# Substitutions in an antibody Fv modelled against ribonuclease VapC

The target was bacterial ribonuclease VapC.

Target sequence: MIGLDTNVLVRYLTQDDAKQAAAAARLVESLTSAEPGFVSHVVLVESAWVLESCYEADAARIATVVETLLRSESIRVERAEVVWRALRRFRDGKGDFSDVLVTELAAEAGCVAVYTFDRGAVKRSGMTLLA

Starting Fv, numbered sequentially along each chain: VH: QVQLQQSGPGLVKPSGTLSLTCAVSGASETRAHQLSWVRQSPGRGLEWIGGIVNDLLIQYSPSLKSRVTMSVDQPKNQFSLHLTSVTAADTAVYYCARWEINGAYWGQGTLVTVSS VL: DIQLTQSPSSLSVSVGDRVTITCRASQAIKENLAWYQQKPGKAPKLLLYAADSLESGVPSRFSGSGSGTDFTLTISSLQPEDFATYYCQHQGSRSFFGGGTKVEIK

All structures and outcomes reflect a computational prediction of the interface, not a laboratory measurement.

## Step 1. VH positions 30 and 57

Changing VH threonine 30 to asparagine and VH leucine 57 to methionine gave a far better predicted binder than the starting design. Position 30, in CDR-H1, only grazed target Glu29 with either side chain. In CDR-H2, Leu57 had rested on target Thr14, whereas Met57 lay against target Leu13, Leu51, Ala57 and Arg61. The longer, flexible methionine plausibly suited this largely nonpolar patch, although neither substitution was tested alone. Both entered the working design.

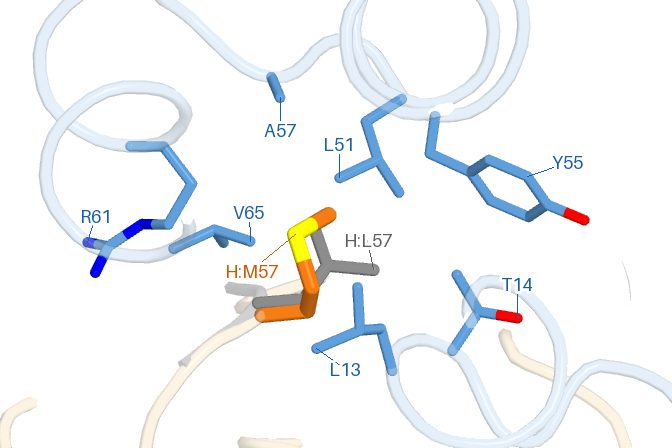
VH leucine 57 to methionine near target Leu13, Thr14, Leu51, Ala57 and Arg61, with the old side chain gray, the new one orange and target residues blue. The close-ups each come from a single predicted structure, whose polar contacts are dashed; only those that persist from model to model count as bonds in the text.

## Step 2. VH position 56

The computed effect of VH leucine 56 to asparagine was strongly negative for binding. This CDR-H2 leucine had packed against target Thr68 while its backbone hydrogen-bonded to target Arg61. Asparagine lost that bond, instead touching target Thr64 and Val65 and hydrogen-bonding to Thr68. A polar contact on this helix apparently could not replace the original fit, and leucine was retained.

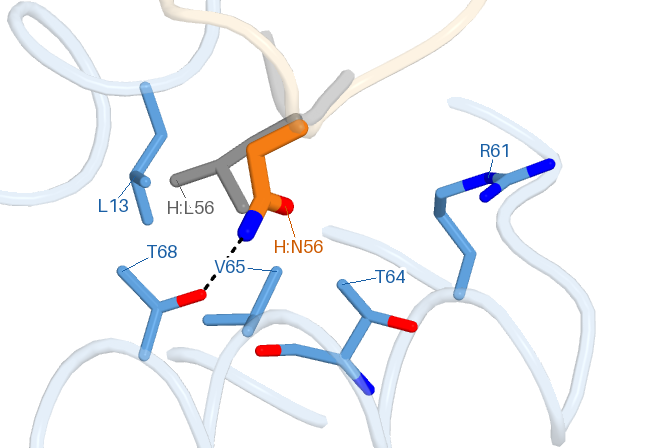
VH leucine 56 to asparagine, with target Arg61, Thr64, Val65 and Thr68.

## Step 3. VH position 32 and VL position 94

The variant combining VH alanine 32 to asparagine with VL arginine 94 to tyrosine was dropped, as it was predicted to bind much worse. In CDR-H1, Asn32 kept alanine's contacts and added packing with target Tyr12 and a hydrogen bond to target Gln15. In CDR-L3, Tyr94 gave up arginine's salt bridge to target Glu56 and found no stable partner. Losing the charge pair may have outweighed the gains, but the effects were not separated.

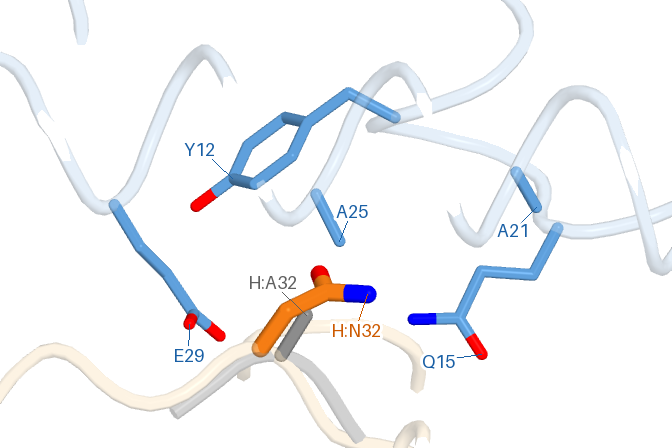
VH alanine 32 to asparagine, with target Tyr12, Gln15, Ala25 and Glu29.

## Step 4. VH positions 54 and 58

With VH asparagine 54 to aspartate and VH isoleucine 58 to tyrosine, predicted binding fell sharply. Both lay in CDR-H2. Asp54 still touched target Tyr12 but no longer hydrogen-bonded to its backbone, probably because aspartate lacks the amide donor. Tyr58 leaned on target Arg61 as isoleucine had. The missing bond offered an explanation, though a cost from the bulkier tyrosine remained possible. Neither substitution was kept.

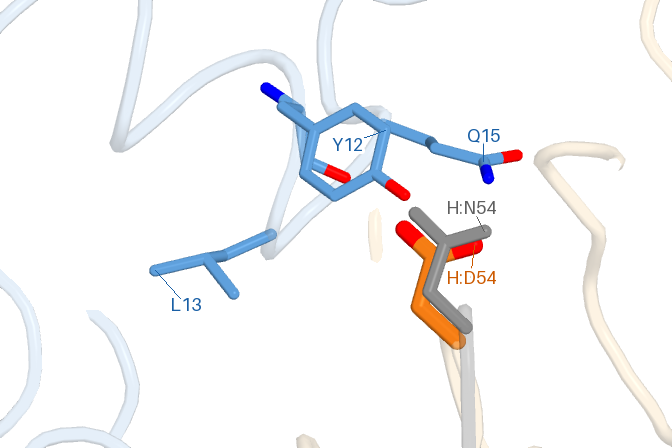
VH asparagine 54 to aspartate, with target Tyr12, Leu13 and Gln15.

## Step 5. VL position 30

After VL lysine 30 to asparagine, the modelled grip on the target was neither tighter nor looser. The CDR-L1 lysine had formed a salt bridge with target Asp17 while sitting near the like charge of target Arg11. Asparagine hydrogen-bonded to Asp17 instead, so reduced attraction and relieved repulsion may have cancelled. Lysine stayed.

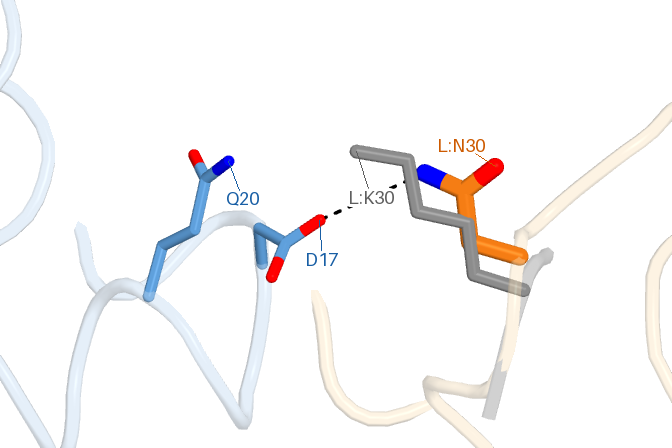
VL lysine 30 to asparagine, with target Asp17 and Gln20.

## Step 6. VL position 93

Changing VL serine 93 to lysine gave a better predicted binder than the working design. In CDR-L3, serine had hydrogen-bonded to target Asp16 and touched target Tyr55. Lysine left Asp16, stayed against Tyr55 and hydrogen-bonded to the backbone of target Cys54. Its greater reach may have suited this helix end, even though VL Glu31 now approached the like charge of target Asp17. The substitution was carried forward.

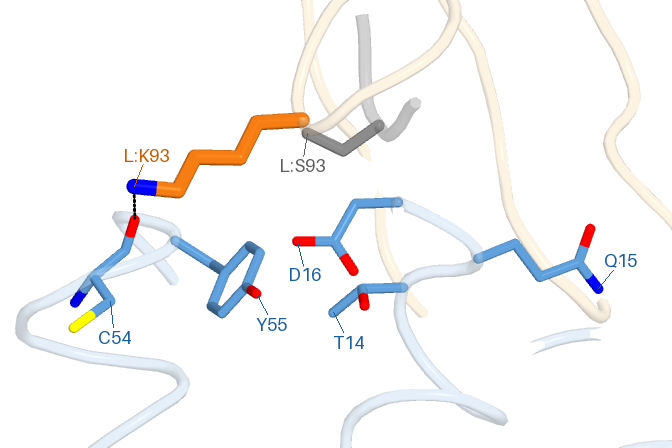
VL serine 93 to lysine, with target Asp16, Cys54 and Tyr55.

## Step 7. VL position 31

The computed effect of VL glutamate 31 to glutamine on binding was flat. The CDR-L1 glutamate had lain against target Lys19, close to the negative charge of target Asp17. Glutamine removed that repulsion and hydrogen-bonded to Lys19. With target charges of both signs nearby, neutralizing this position perhaps offered no net advantage. Glutamate was retained.

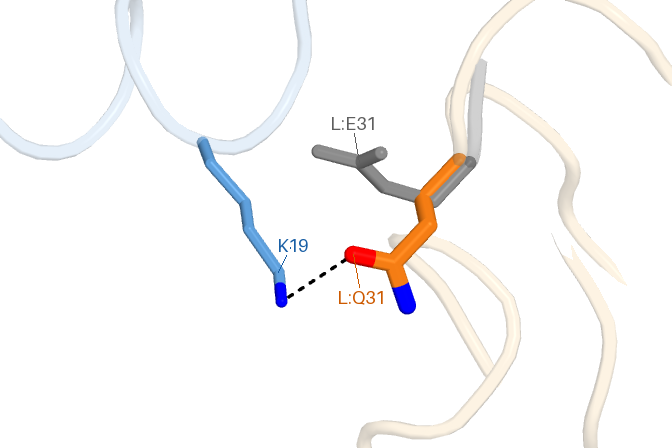
VL glutamate 31 to glutamine, with target Lys19.

## Step 8. VH position 56

VH leucine 56 to asparagine, now tested alongside VL Lys93, was predicted to bind worse and was discarded. Asparagine touched only target Thr64, giving up the packing against target Thr68 and the backbone hydrogen bond to target Arg61. As in step 2, this suggested that leucine's nonpolar side chain helped seat CDR-H2 on the helix.

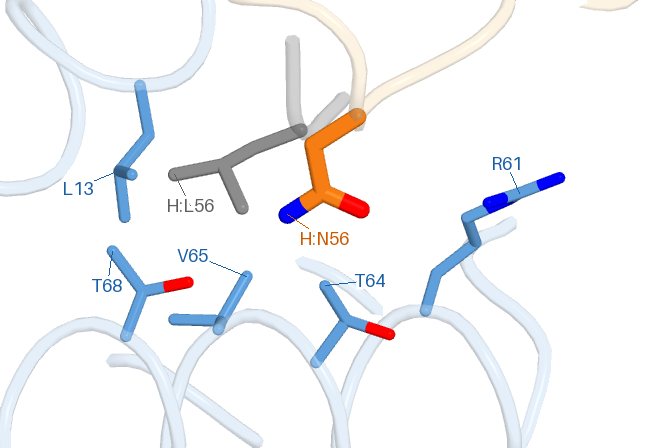
VH leucine 56 to asparagine, with target Arg61, Thr64 and Thr68.

## Step 9. VH position 99

With VH tryptophan 99 to leucine, predicted binding rose. The CDR-H3 tryptophan had only brushed target Gln15, and leucine made no persistent target contact. Elsewhere, VL Glu31 no longer sat close to target Asp17, and VH Ile101 lost contact with target Ala21. Direct contacts did not explain the gain, which may have come from a small adjustment of the loops. Leu99 joined the working design.

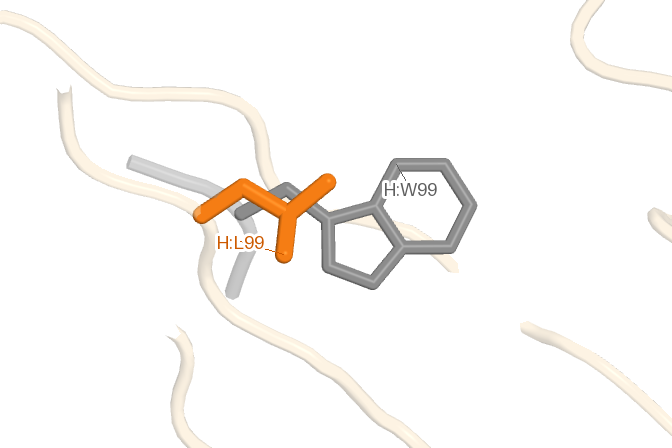
VH tryptophan 99 to leucine, with no target residue near enough to be drawn.

## Step 10. VL position 93

The predicted hold on the target was essentially unchanged by VL lysine 93 to histidine. Histidine remained against target Tyr55 but lacked the hydrogen bond to the backbone of target Cys54. That bond therefore seemed dispensable, and the gain in step 6 may have owed more to placing a side chain larger than serine beside Tyr55. Lysine was kept.

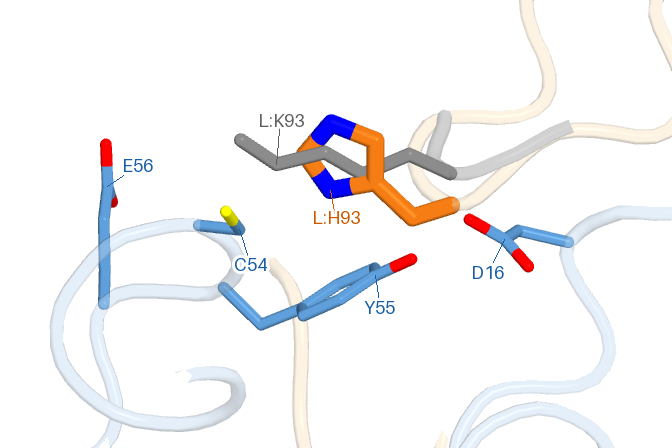
VL lysine 93 to histidine, with target Cys54, Tyr55 and Glu56.

## Step 11. VH position 56

Changing VH leucine 56 to tyrosine gave a far poorer predicted binder than the working design. Tyrosine preserved the backbone hydrogen bond to target Arg61 and the contact with target Thr64, but touched target Val65 in place of Thr68. Farther away, VH Ala32, His33 and Val53 lost interactions with target Ala25, Gln15 and Leu13, respectively. The large ring may have displaced the neighbouring loops, and it was not adopted.

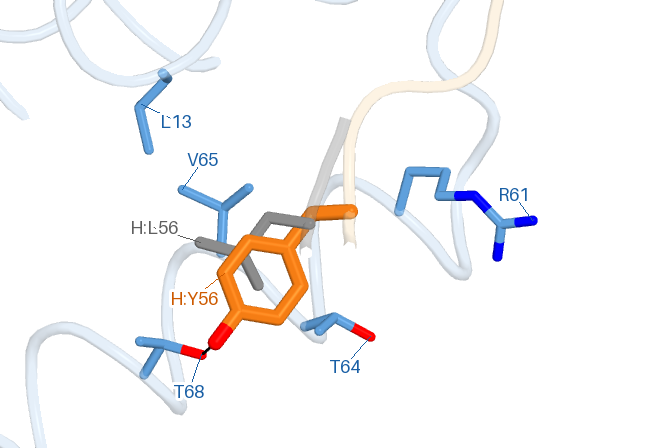
VH leucine 56 to tyrosine, with target Arg61, Thr64, Val65 and Thr68.

## Step 12. VH positions 32 and 101

Together, VH alanine 32 to glycine and VH isoleucine 101 to arginine had a negative computed effect on binding. Glycine kept the backbone hydrogen bond to target Glu29 but had no methyl group to rest on target Ala25. In CDR-H3, Arg101 also left Ala25, gaining a salt bridge to Glu29 while approaching the positive charge of target Arg26. Lost packing, repulsion or glycine's flexibility could each have contributed. Both substitutions were set aside.

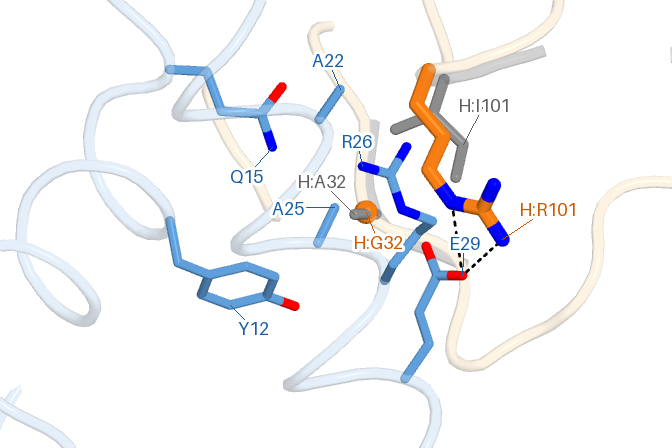
VH isoleucine 101 to arginine and VH alanine 32 to glycine, with target Ala22, Ala25, Arg26 and Glu29.

## Step 13. VH position 53

The VH valine 53 to leucine variant was rejected, with much weaker binding expected. The CDR-H2 valine had nestled against target Leu13, Thr14 and Gln15, whereas leucine touched only Thr14. The backbone hydrogen bond from VH His33 to target Gln15 also disappeared. Since both side chains are nonpolar, the site appeared to select for valine's compact, beta-branched shape.

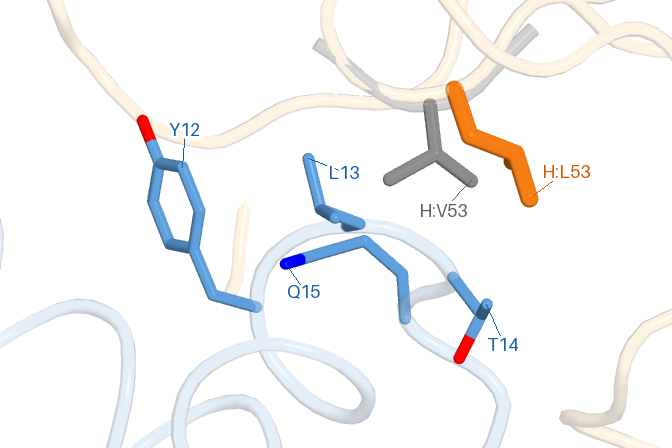
VH valine 53 to leucine, with target Leu13, Thr14 and Gln15.

## Step 14. VH positions 32 and 33

With VH alanine 32 to isoleucine and VH histidine 33 to asparagine, predicted binding dropped steeply. Ile32 added packing against target Tyr12 and Glu29, but Asn33 lost the backbone hydrogen bond to target Gln15 and made no lasting contact. Because that bond involved the main chain, either substitution might have broken it by shifting CDR-H1. Neither was carried forward.

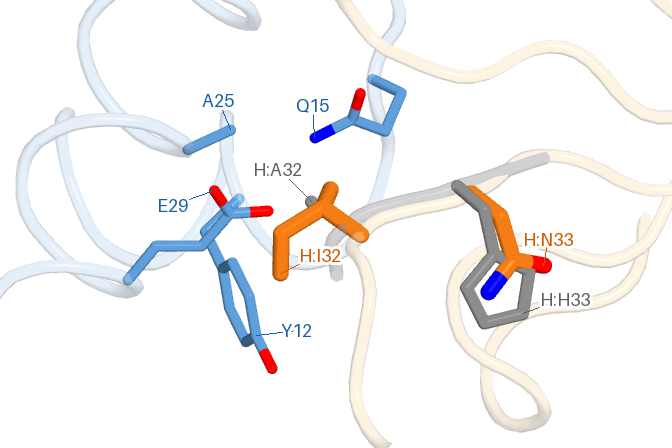
VH alanine 32 to isoleucine and VH histidine 33 to asparagine, with target Tyr12, Gln15, Ala25 and Glu29.

## Step 15. VL position 32

The modelled grip was far looser after VL asparagine 32 to histidine. Histidine maintained the contacts with target Asp17 but lost the hydrogen bond to the backbone of target Ala18. Its CDR-L1 neighbours also let go: VL Lys30 lost its salt bridge to Asp17, and VL Glu31 left target Lys19. The ring probably fitted poorly where the small amide had anchored the loop. Asparagine remained.

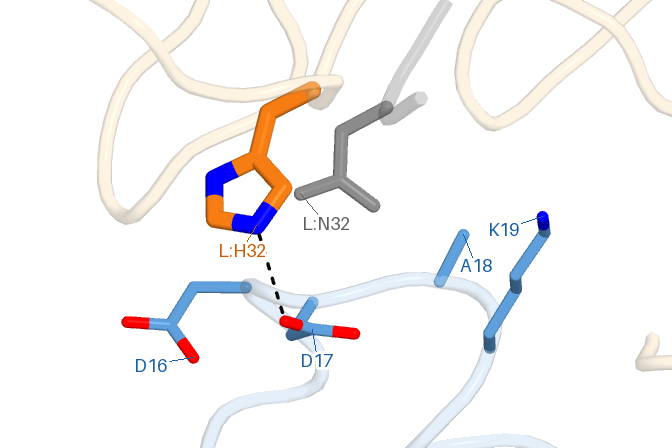
VL asparagine 32 to histidine, with target Asp17, Ala18 and Lys19.

## Step 16. VH position 54 and VL position 94

Combining VH asparagine 54 to alanine with VL arginine 94 to valine gave a much poorer predicted binder. Ala54 still touched target Tyr12 but lost the hydrogen bond to its backbone, while Val94 lost the salt bridge to target Glu56 and gained no contact in return. These losses echoed steps 3 and 4, although their shares of the penalty were unknown. The working design was unchanged.

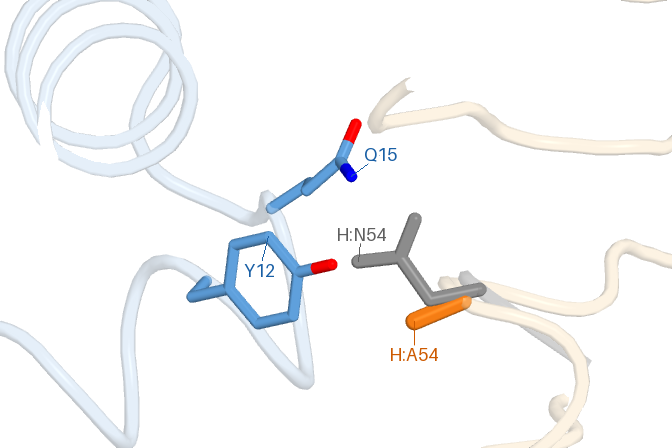
VH asparagine 54 to alanine, with target Tyr12 and Gln15.

## Step 17. VH position 54

The computed outcome of VH asparagine 54 to isoleucine was negative for binding. Isoleucine lay against target Tyr12 and Leu13 but could not hydrogen-bond to the Tyr12 backbone. VH Ala32 and His33 also lost interactions with target Ala25 and Gln15, respectively. Every replacement at position 54 had lacked the Tyr12 bond, and this single substitution suggested that extra nonpolar contact did not compensate. Asparagine was retained.

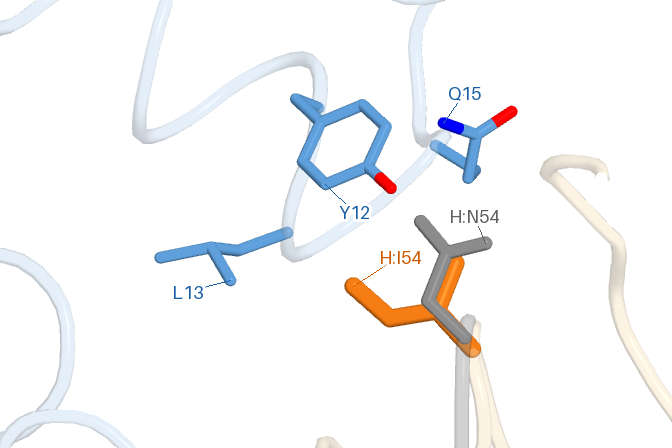
VH asparagine 54 to isoleucine, with target Tyr12, Leu13 and Gln15.

## Final design

The best design was the one reached in step 9. It carried VH threonine 30 to asparagine, VH leucine 57 to methionine, VH tryptophan 99 to leucine and VL serine 93 to lysine. It was predicted to bind far better than the starting Fv, and its interface was modelled with confidence.

Final sequence: VH: QVQLQQSGPGLVKPSGTLSLTCAVSGASENRAHQLSWVRQSPGRGLEWIGGIVNDLMIQYSPSLKSRVTMSVDQPKNQFSLHLTSVTAADTAVYYCARLEINGAYWGQGTLVTVSS VL: DIQLTQSPSSLSVSVGDRVTITCRASQAIKENLAWYQQKPGKAPKLLLYAADSLESGVPSRFSGSGSGTDFTLTISSLQPEDFATYYCQHQGKRSFFGGGTKVEIK

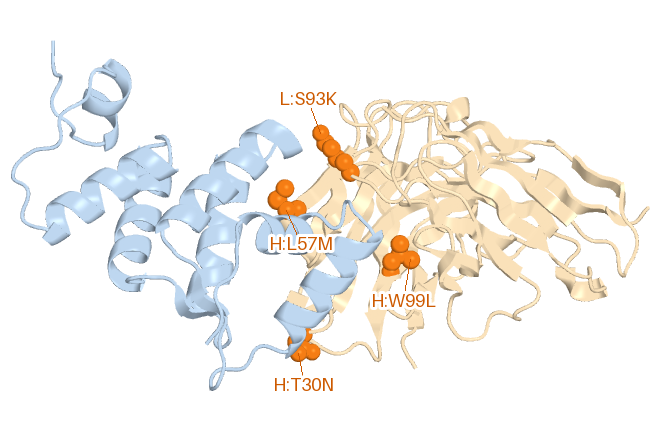
The final complex, with the target pale blue, the binder pale orange and side chains that differ from the start shown as orange spheres.

## What the predictions favored

The predictions favored a closely fitted CDR-H2. This meant a compact valine at VH 53 against target Leu13 to Gln15, an asparagine at VH 54 bonded to the target Tyr12 backbone, and a leucine at VH 56 against target Thr68. Methionine at VH 57 reached the patch around target Leu13 and Leu51, although its benefit was seen only together with VH Asn30.

Around this core, the models preferred a small amide at VL 32 beside target Asp17 and Ala18, lysine or histidine at VL 93 against target Tyr55, and leucine over tryptophan at VH 99. Paired substitutions gave less direct support for keeping VL Arg94 opposite target Glu56, VH Ala32 and Ile101 against target Ala25, and VH His33 beside target Gln15.

Neutralizing VL 30 or 31 brought no predicted gain. The changes to avoid were added bulk at VH 53 or VL 32, a small polar or large aromatic residue at VH 56, and loss of the amide at VH 54, even when the replacement made new contacts of its own.